The target is a bacterial molybdopterin oxidoreductase, or possibly one domain of it.

Target sequence: MKRIMTCIECPQGCRLEIEADGARVISVSGNKCKRGAAYARQEIEAPMRTLTTAVLTRGLELKMLPVRSSKPIPKDKLFAAMAAVKLIVVTSPVHAGAVVAADFLGLGVDLLACRGLDKI

Starting minibinder: SLPARRMKNFLGNILKERAKQLESKEEVDEFEELFLDILDGMAEETGISDKERQEAREEFKKMFNEIRKKL

The two are predicted to dock like this:
Amino acid sequence: MKRIMTCIECPQGCRLEIEADGARVISVSGNKCKRGAAYARQEIEAPMRTLTTAVLTRGLELKMLPVRSSKPIPKDKLFAAMAAVKLIVVTSPVHAGAVVAADFLGLGVDLLACRGLDKI
Amino acid sequence: SLPARRMKNFLGNILKERAKQLESKEEVDEFEELFLDILDGMAEETGISDKERQEAREEFKKMFNEIRKKL
Repeated sequence: MKRIMTCIECPQGCRLEIEADGARVISVSGNKCKRGAAYARQEIEAPMRTLTTAVLTRGLELKMLPVRSSKPIPKDKLFAAMAAVKLIVVTSPVHAGAVVAADFLGLGVDLLACRGLDKI
Repeated sequence: SLPARRMKNFLGNILKERAKQLESKEEVDEFEELFLDILDGMAEETGISDKERQEAREEFKKMFNEIRKKL
């Protein structure tokens, strides 16, 4: 199967042509440096995404606290991640960057507060 | 296994924080149901064996029972 994507690793914006068999990359062309080929391979074989969502609060200024993952997580874990955040309710004041959940889903990333939030 | 340990650590930390917030046996029951559903989903996604999954479920069920005793 042939796919076209634009490399975002630098301002060149190389047009990448990828030959793939399912999730396995056979070849990449159109890149002008190694970073373009690596970018294409990652997006096909192991796509990663930063989780951005919100968790419930109790007794704080807002009922929802925006949160993000400290590092990108596998794209195929996003559904499970969205389900697992339902287990969390923040009841104490937090600052931006505070760890809301450590080792989220056992994936080696933390869930971090995107902003501070104080008690009512 | 390492995946099972990481799952239990993540879920265990969540339970410890949430236990401070639960105020009735009904709240505990509702949370436990969701908690175990999430545990089952994580076990499937990480390739944890049925044996390890059941052991983890029983371990956490005991913790939920201890929480109920304090209410």

Every structure and binding effect described here is predicted by a model, not measured in an experiment.

We begin with two binder substitutions, R18L and E45Y. R18, on the first helix, rests against the target's V89 near its positively charged R58, while E45, on the second, forms a salt bridge with target K77. Predicted affinity falls sharply. The binder can no longer be placed reliably, and we cannot say which substitution is responsible. The start remains the running best.

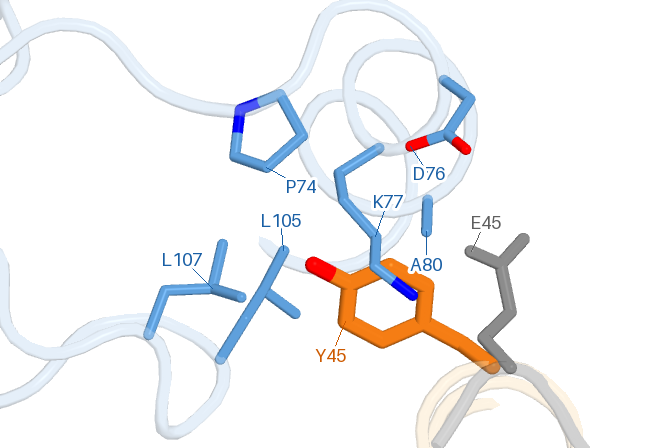
E45Y is overlaid on the earlier pose near target D76, K77 and A80, with the old side chain gray, the new one orange and target residues blue. Only one of the repeated predictions is pictured each time, with dashes for its possible hydrogen bonds; the text follows the consensus of the predictions, so the two can differ.

Next comes F10Y, on the first helix, where the phenylalanine lies against target F104 and L105. The modelled interface deteriorates badly, leaving no dependable pose. Tyrosine adds only a hydroxyl, so this greasy patch probably lacks room or a hydrogen-bond partner for it.

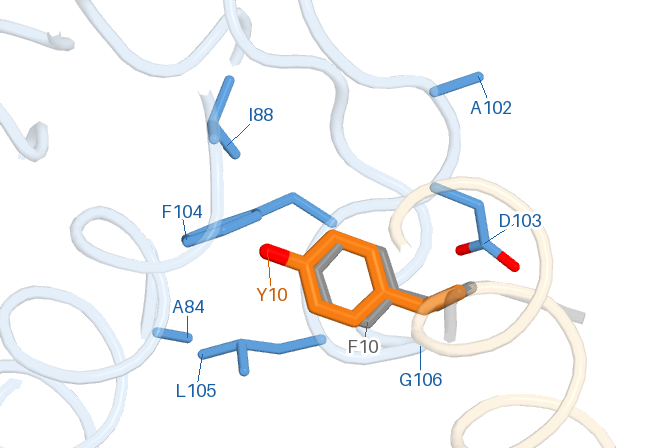
F10Y is shown with target A84, F104 and L105.

F10I puts a branched aliphatic side chain in place of that same ring. Again predicted affinity drops steeply, and no clear binding mode emerges. Hydrophobicity alone seems insufficient; the patch may need phenylalanine's flat shape and reach.

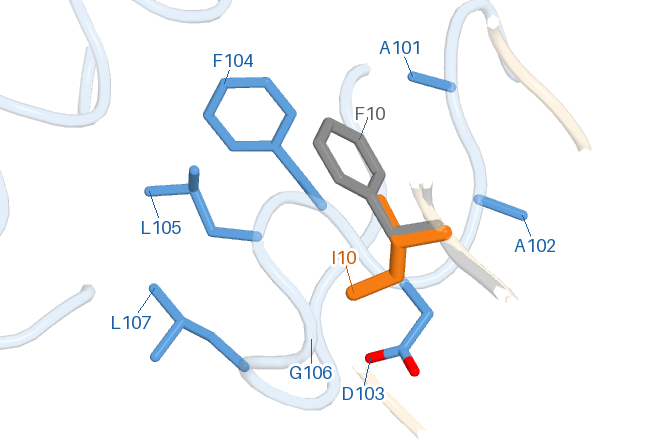
F10I is laid onto the earlier pose beside target F104 and L105.

Now we pair I14N with E45A. Binder I14 touches target L87, and E45 has its salt bridge to target K77. The modelled interface deteriorates, and the binder's placement becomes uncertain. A polar amide would plausibly be a poor neighbour for leucine, though this step cannot separate the two substitutions.

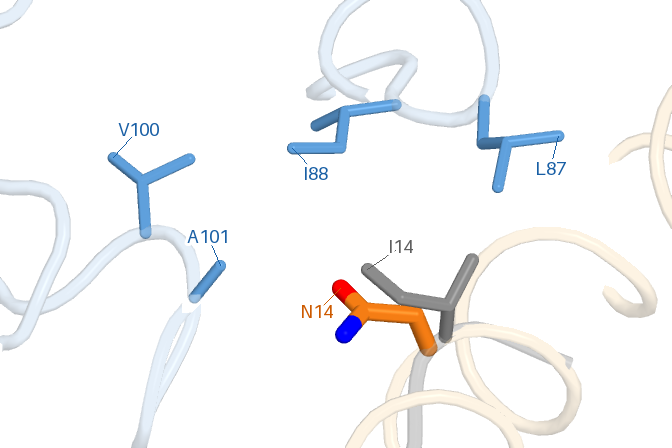
I14N is superimposed on the earlier pose near target L87 and I88.

The following step combines E17K and I38V. Binder E17 has no steady contact, whereas I38 sits against A83, A84 and L87 on a target helix. Predicted affinity rises, and both substitutions enter the running best. V38 keeps the same partners, and K17 just grazes target V100. Elsewhere, binder F10 gains target A84, binder Q21 packs less against target V89, and E45 loses its salt bridge. These shifts do not clearly explain the gain.

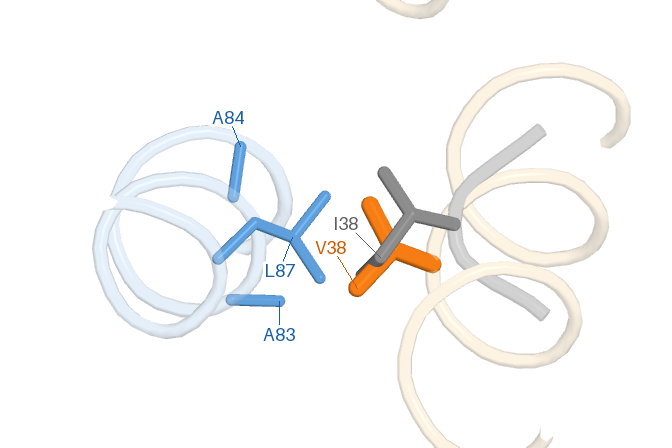
I38V faces target A83, A84 and L87.

On this background, R18M removes the charge from the binder residue that meets target V89 close to R58. The result is a large fall in predicted affinity, with no trustworthy pose. Relieving like-charge repulsion sounds helpful, but the arginine apparently supplies something methionine cannot, perhaps its polar tip.

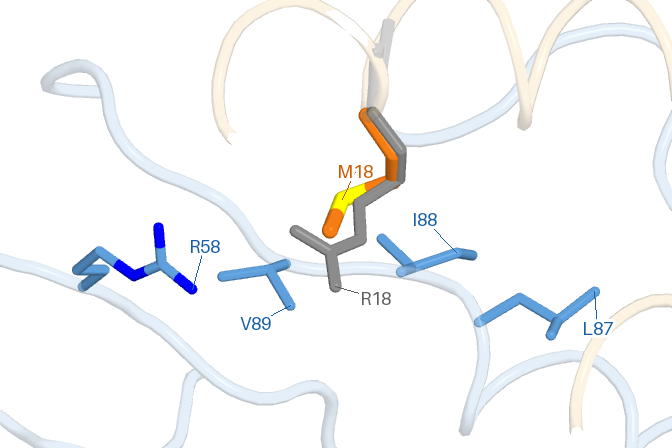
R18M is overlaid on the earlier pose near target R58 and V89.

Consider R6Y with V38M. Binder R6 forms a salt bridge with target D103 and a hydrogen bond to the backbone of G106, while V38 faces target A83, A84 and L87. The modelled interface deteriorates severely, and its geometry is unresolved. Lost polar contacts, crowding by the longer methionine, or both could be the cause.

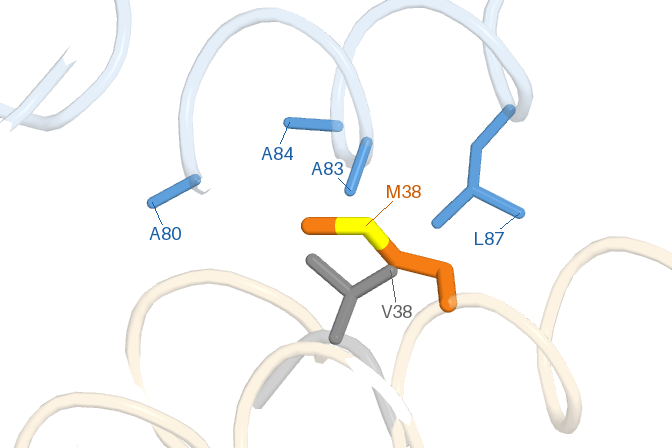
V38M appears with target A80, A83, A84 and L87.

V38I restores isoleucine where valine meets those same target residues, A83, A84 and L87. Predicted affinity holds about level, so the running best keeps valine. Isoleucine has the same partners; binder I14 gains target I88, the E45 salt bridge returns, and F10 loses target A84. Either branched residue seems to fit, which points to E17K as the likelier source of the earlier gain.

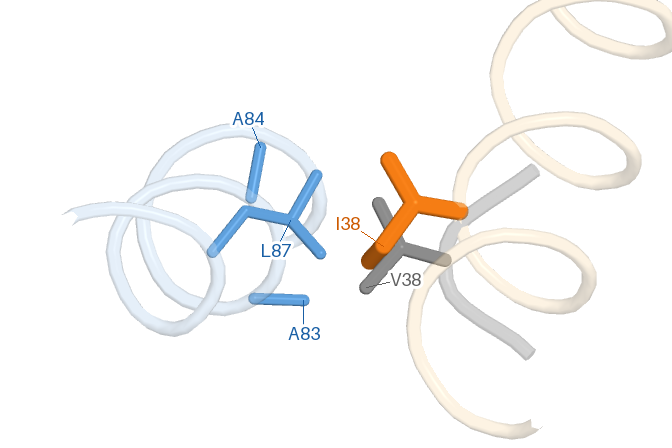
V38I is drawn opposite target A83, A84 and L87.

F35W enlarges a ring on the binder's second helix that touches target L87. Here predicted affinity falls, and the model finds no settled arrangement. Binder I14, F31, L34 and V38 also gather around that leucine, so there may be little space for tryptophan.

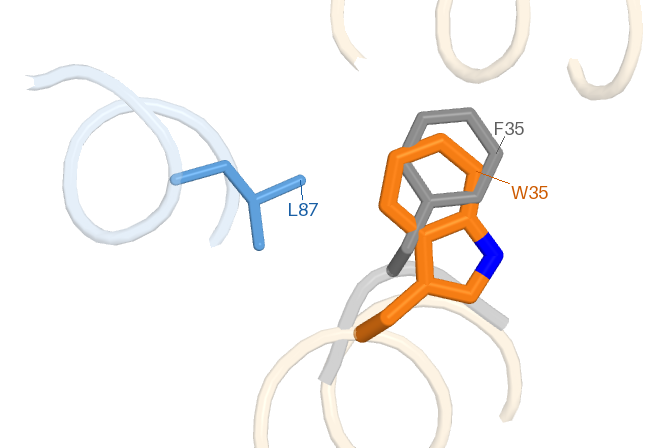
F35W is shown beside target L87.

Back on the first helix, we take I14F and K17G together. I14 leans on target L87, and K17 brushes target V100. The modelled interface gets far worse, with no reliable placement. The ring could crowd the leucine, and glycine could loosen the helix, but their effects cannot be told apart.

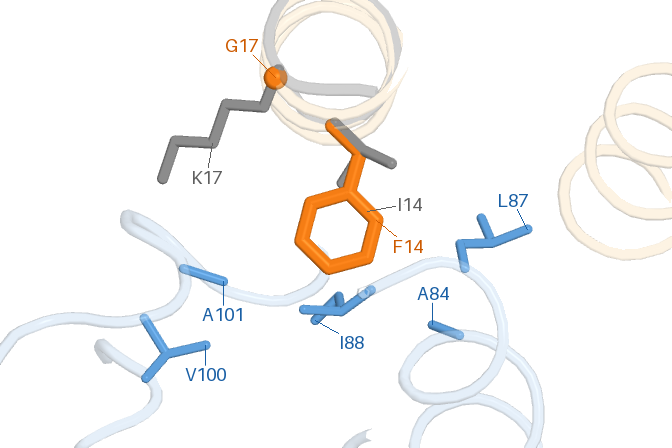
I14F and K17G are laid onto the earlier pose near target L87, I88 and V100.

Now E45A comes alone. In the running best, this glutamate only skims target D76, K77 and A80. The modelled interface improves, and we carry the alanine forward. It stays in light contact with K77 and A80, while binder Q21 loses its backbone hydrogen bond to target R58. Alanine favours helices and removes a negative charge near target D76, either of which might help. This also makes I14N the likelier culprit in the earlier pair.

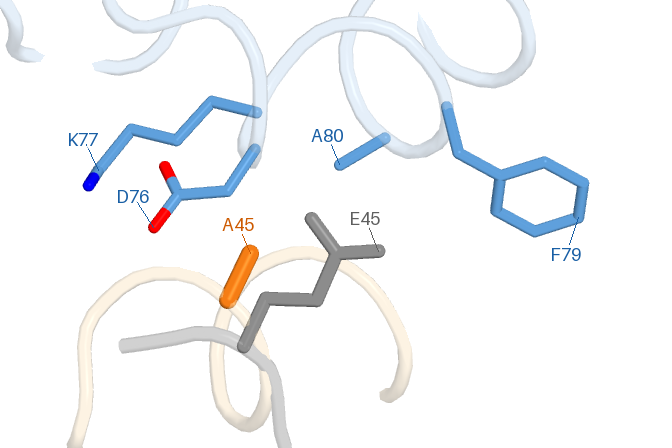
E45A appears near target D76, K77, F79 and A80.

L34E places an acid where the binder's leucine lies against target K86 and L87. Predicted affinity is essentially unchanged, and leucine stays. The glutamate retains L87 but forms no salt bridge with K86, while binder R18 gains a hydrogen bond to the L87 backbone. Small gains and losses may cancel.

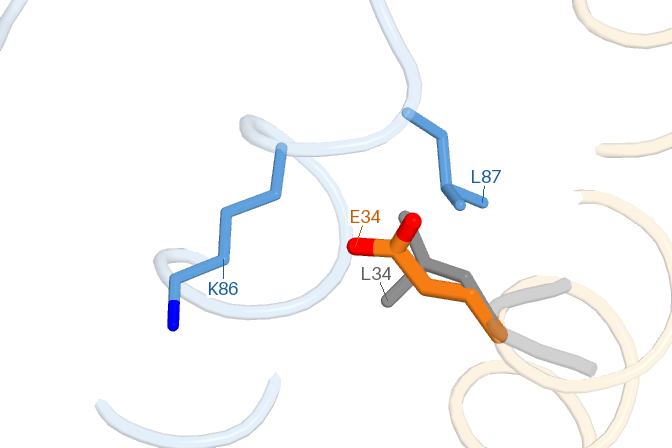
L34E is drawn with target K86 and L87.

G41L adds a side chain on the second helix, where glycine scarcely reaches target A80. Predicted affinity rises, making this the running best. The leucine settles against target F79 and A80, and binder Q21 regains its bond to target R58. It probably fills empty hydrophobic space and may also steady the helix.

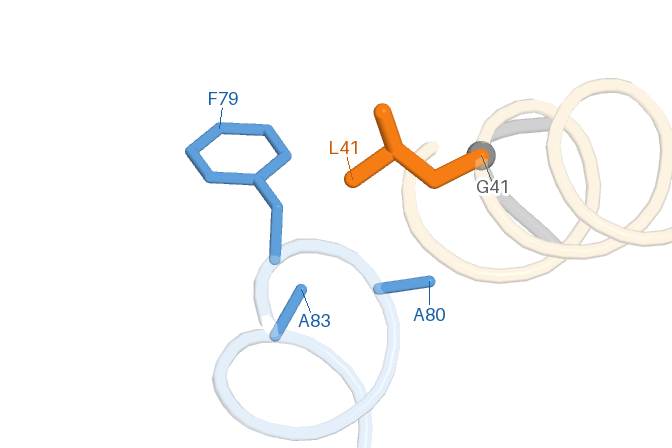
G41L faces target F79, A80 and A83.

The next step joins K17L and T46F. Both binder residues make only glancing contacts, K17 with target V100 and T46 with target K77. The modelled interface improves, and both substitutions are kept. L17 has no steady partner, but F46 lies against target K77, L105 and L107, and the backbone of binder A45 hydrogen-bonds to K77. Meanwhile, binder R6 loses its salt bridge to target D103 and most contact with G106. The new ring is a plausible contributor, although this step does not isolate it.

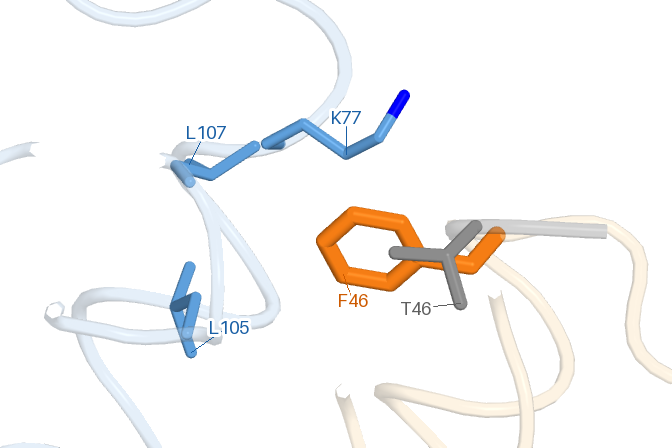
T46F is shown among target K77, L105 and L107.

We turn to F10R with F31V. Binder F10 covers target A84, F104 and L105, and F31 touches target L87. Predicted affinity falls. R10 reaches only target L105 and G106, V31 hardly meets L87, and binder F46 loses L105. A new salt bridge from binder E27 to target R58 apparently cannot make up for the lost hydrophobic packing, though either substitution could be responsible.

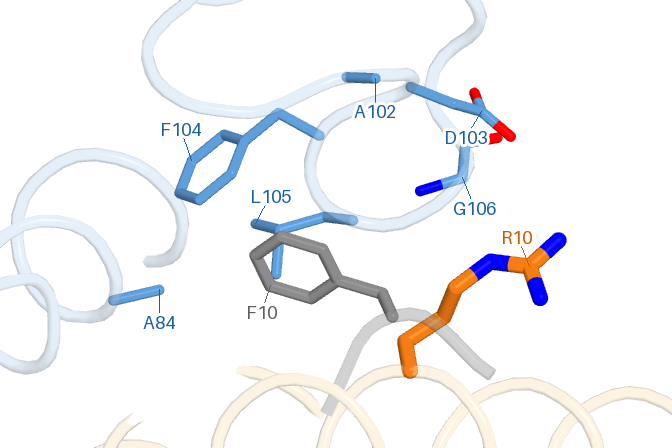
F10R appears with target A84, F104, L105 and G106.

R6Y now comes by itself, replacing an arginine that only brushes target G106. The modelled interface deteriorates. Tyrosine makes the same faint contact, so the contacts do not explain this result.

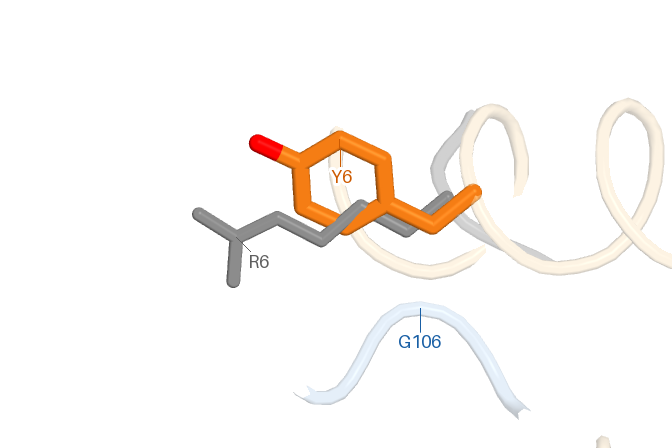
R6Y is drawn next to target G106.

F46I replaces the binder ring that spans target K77, L105 and L107. Predicted affinity goes down. Isoleucine keeps only K77, and binder A45 loses its backbone hydrogen bond, although R6 recovers its salt bridge to target D103. The shorter side chain seems unable to reach the leucines, supporting a role for phenylalanine here.

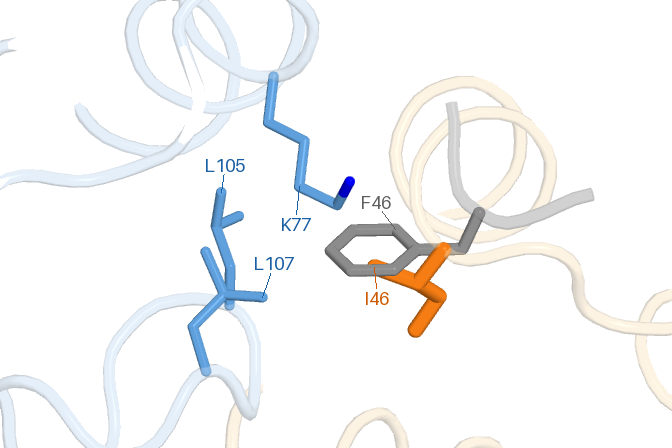
F46I is shown with target K77, L105 and L107.

The best design in the series carries E17L, I38V, G41L, E45A and T46F. Its interface is modelled with confidence, and its predicted affinity is far above that of the start.

Final sequence: SLPARRMKNFLGNILKLRAKQLESKEEVDEFEELFLDVLDLMAEAFGISDKERQEAREEFKKMFNEIRKKL

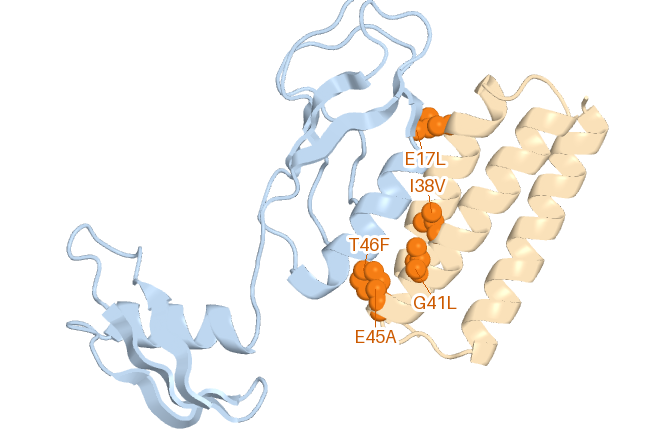
The whole final complex shows the target in pale blue and the binder in pale orange, with side chains that differ from the start as orange spheres.

So what does this target want? The predictions favour a closely fitted hydrophobic face. That means phenylalanine at binder position 10, against target A84, F104 and L105, and another at 46, against target K77, L105 and L107, with binder M42 also meeting L105. Binder I14, F31, L34 and F35 surround target L87, along with valine or isoleucine at 38; position 34 also tolerates glutamate. Leucine at 41 reaches target F79, and alanine is preferred to glutamate at 45.

Among polar binder residues, the predictions favour keeping arginine at 6 and 18, while Q21 supplies hydrogen bonds to target R58 and V89. They argue against tyrosine or isoleucine at 10, methionine at 18, tryptophan at 35 and isoleucine at 46. With less certainty, because the substitutions come in pairs, they also discourage a charge at 10, a polar or bulky residue at 14, and a smaller one at 31.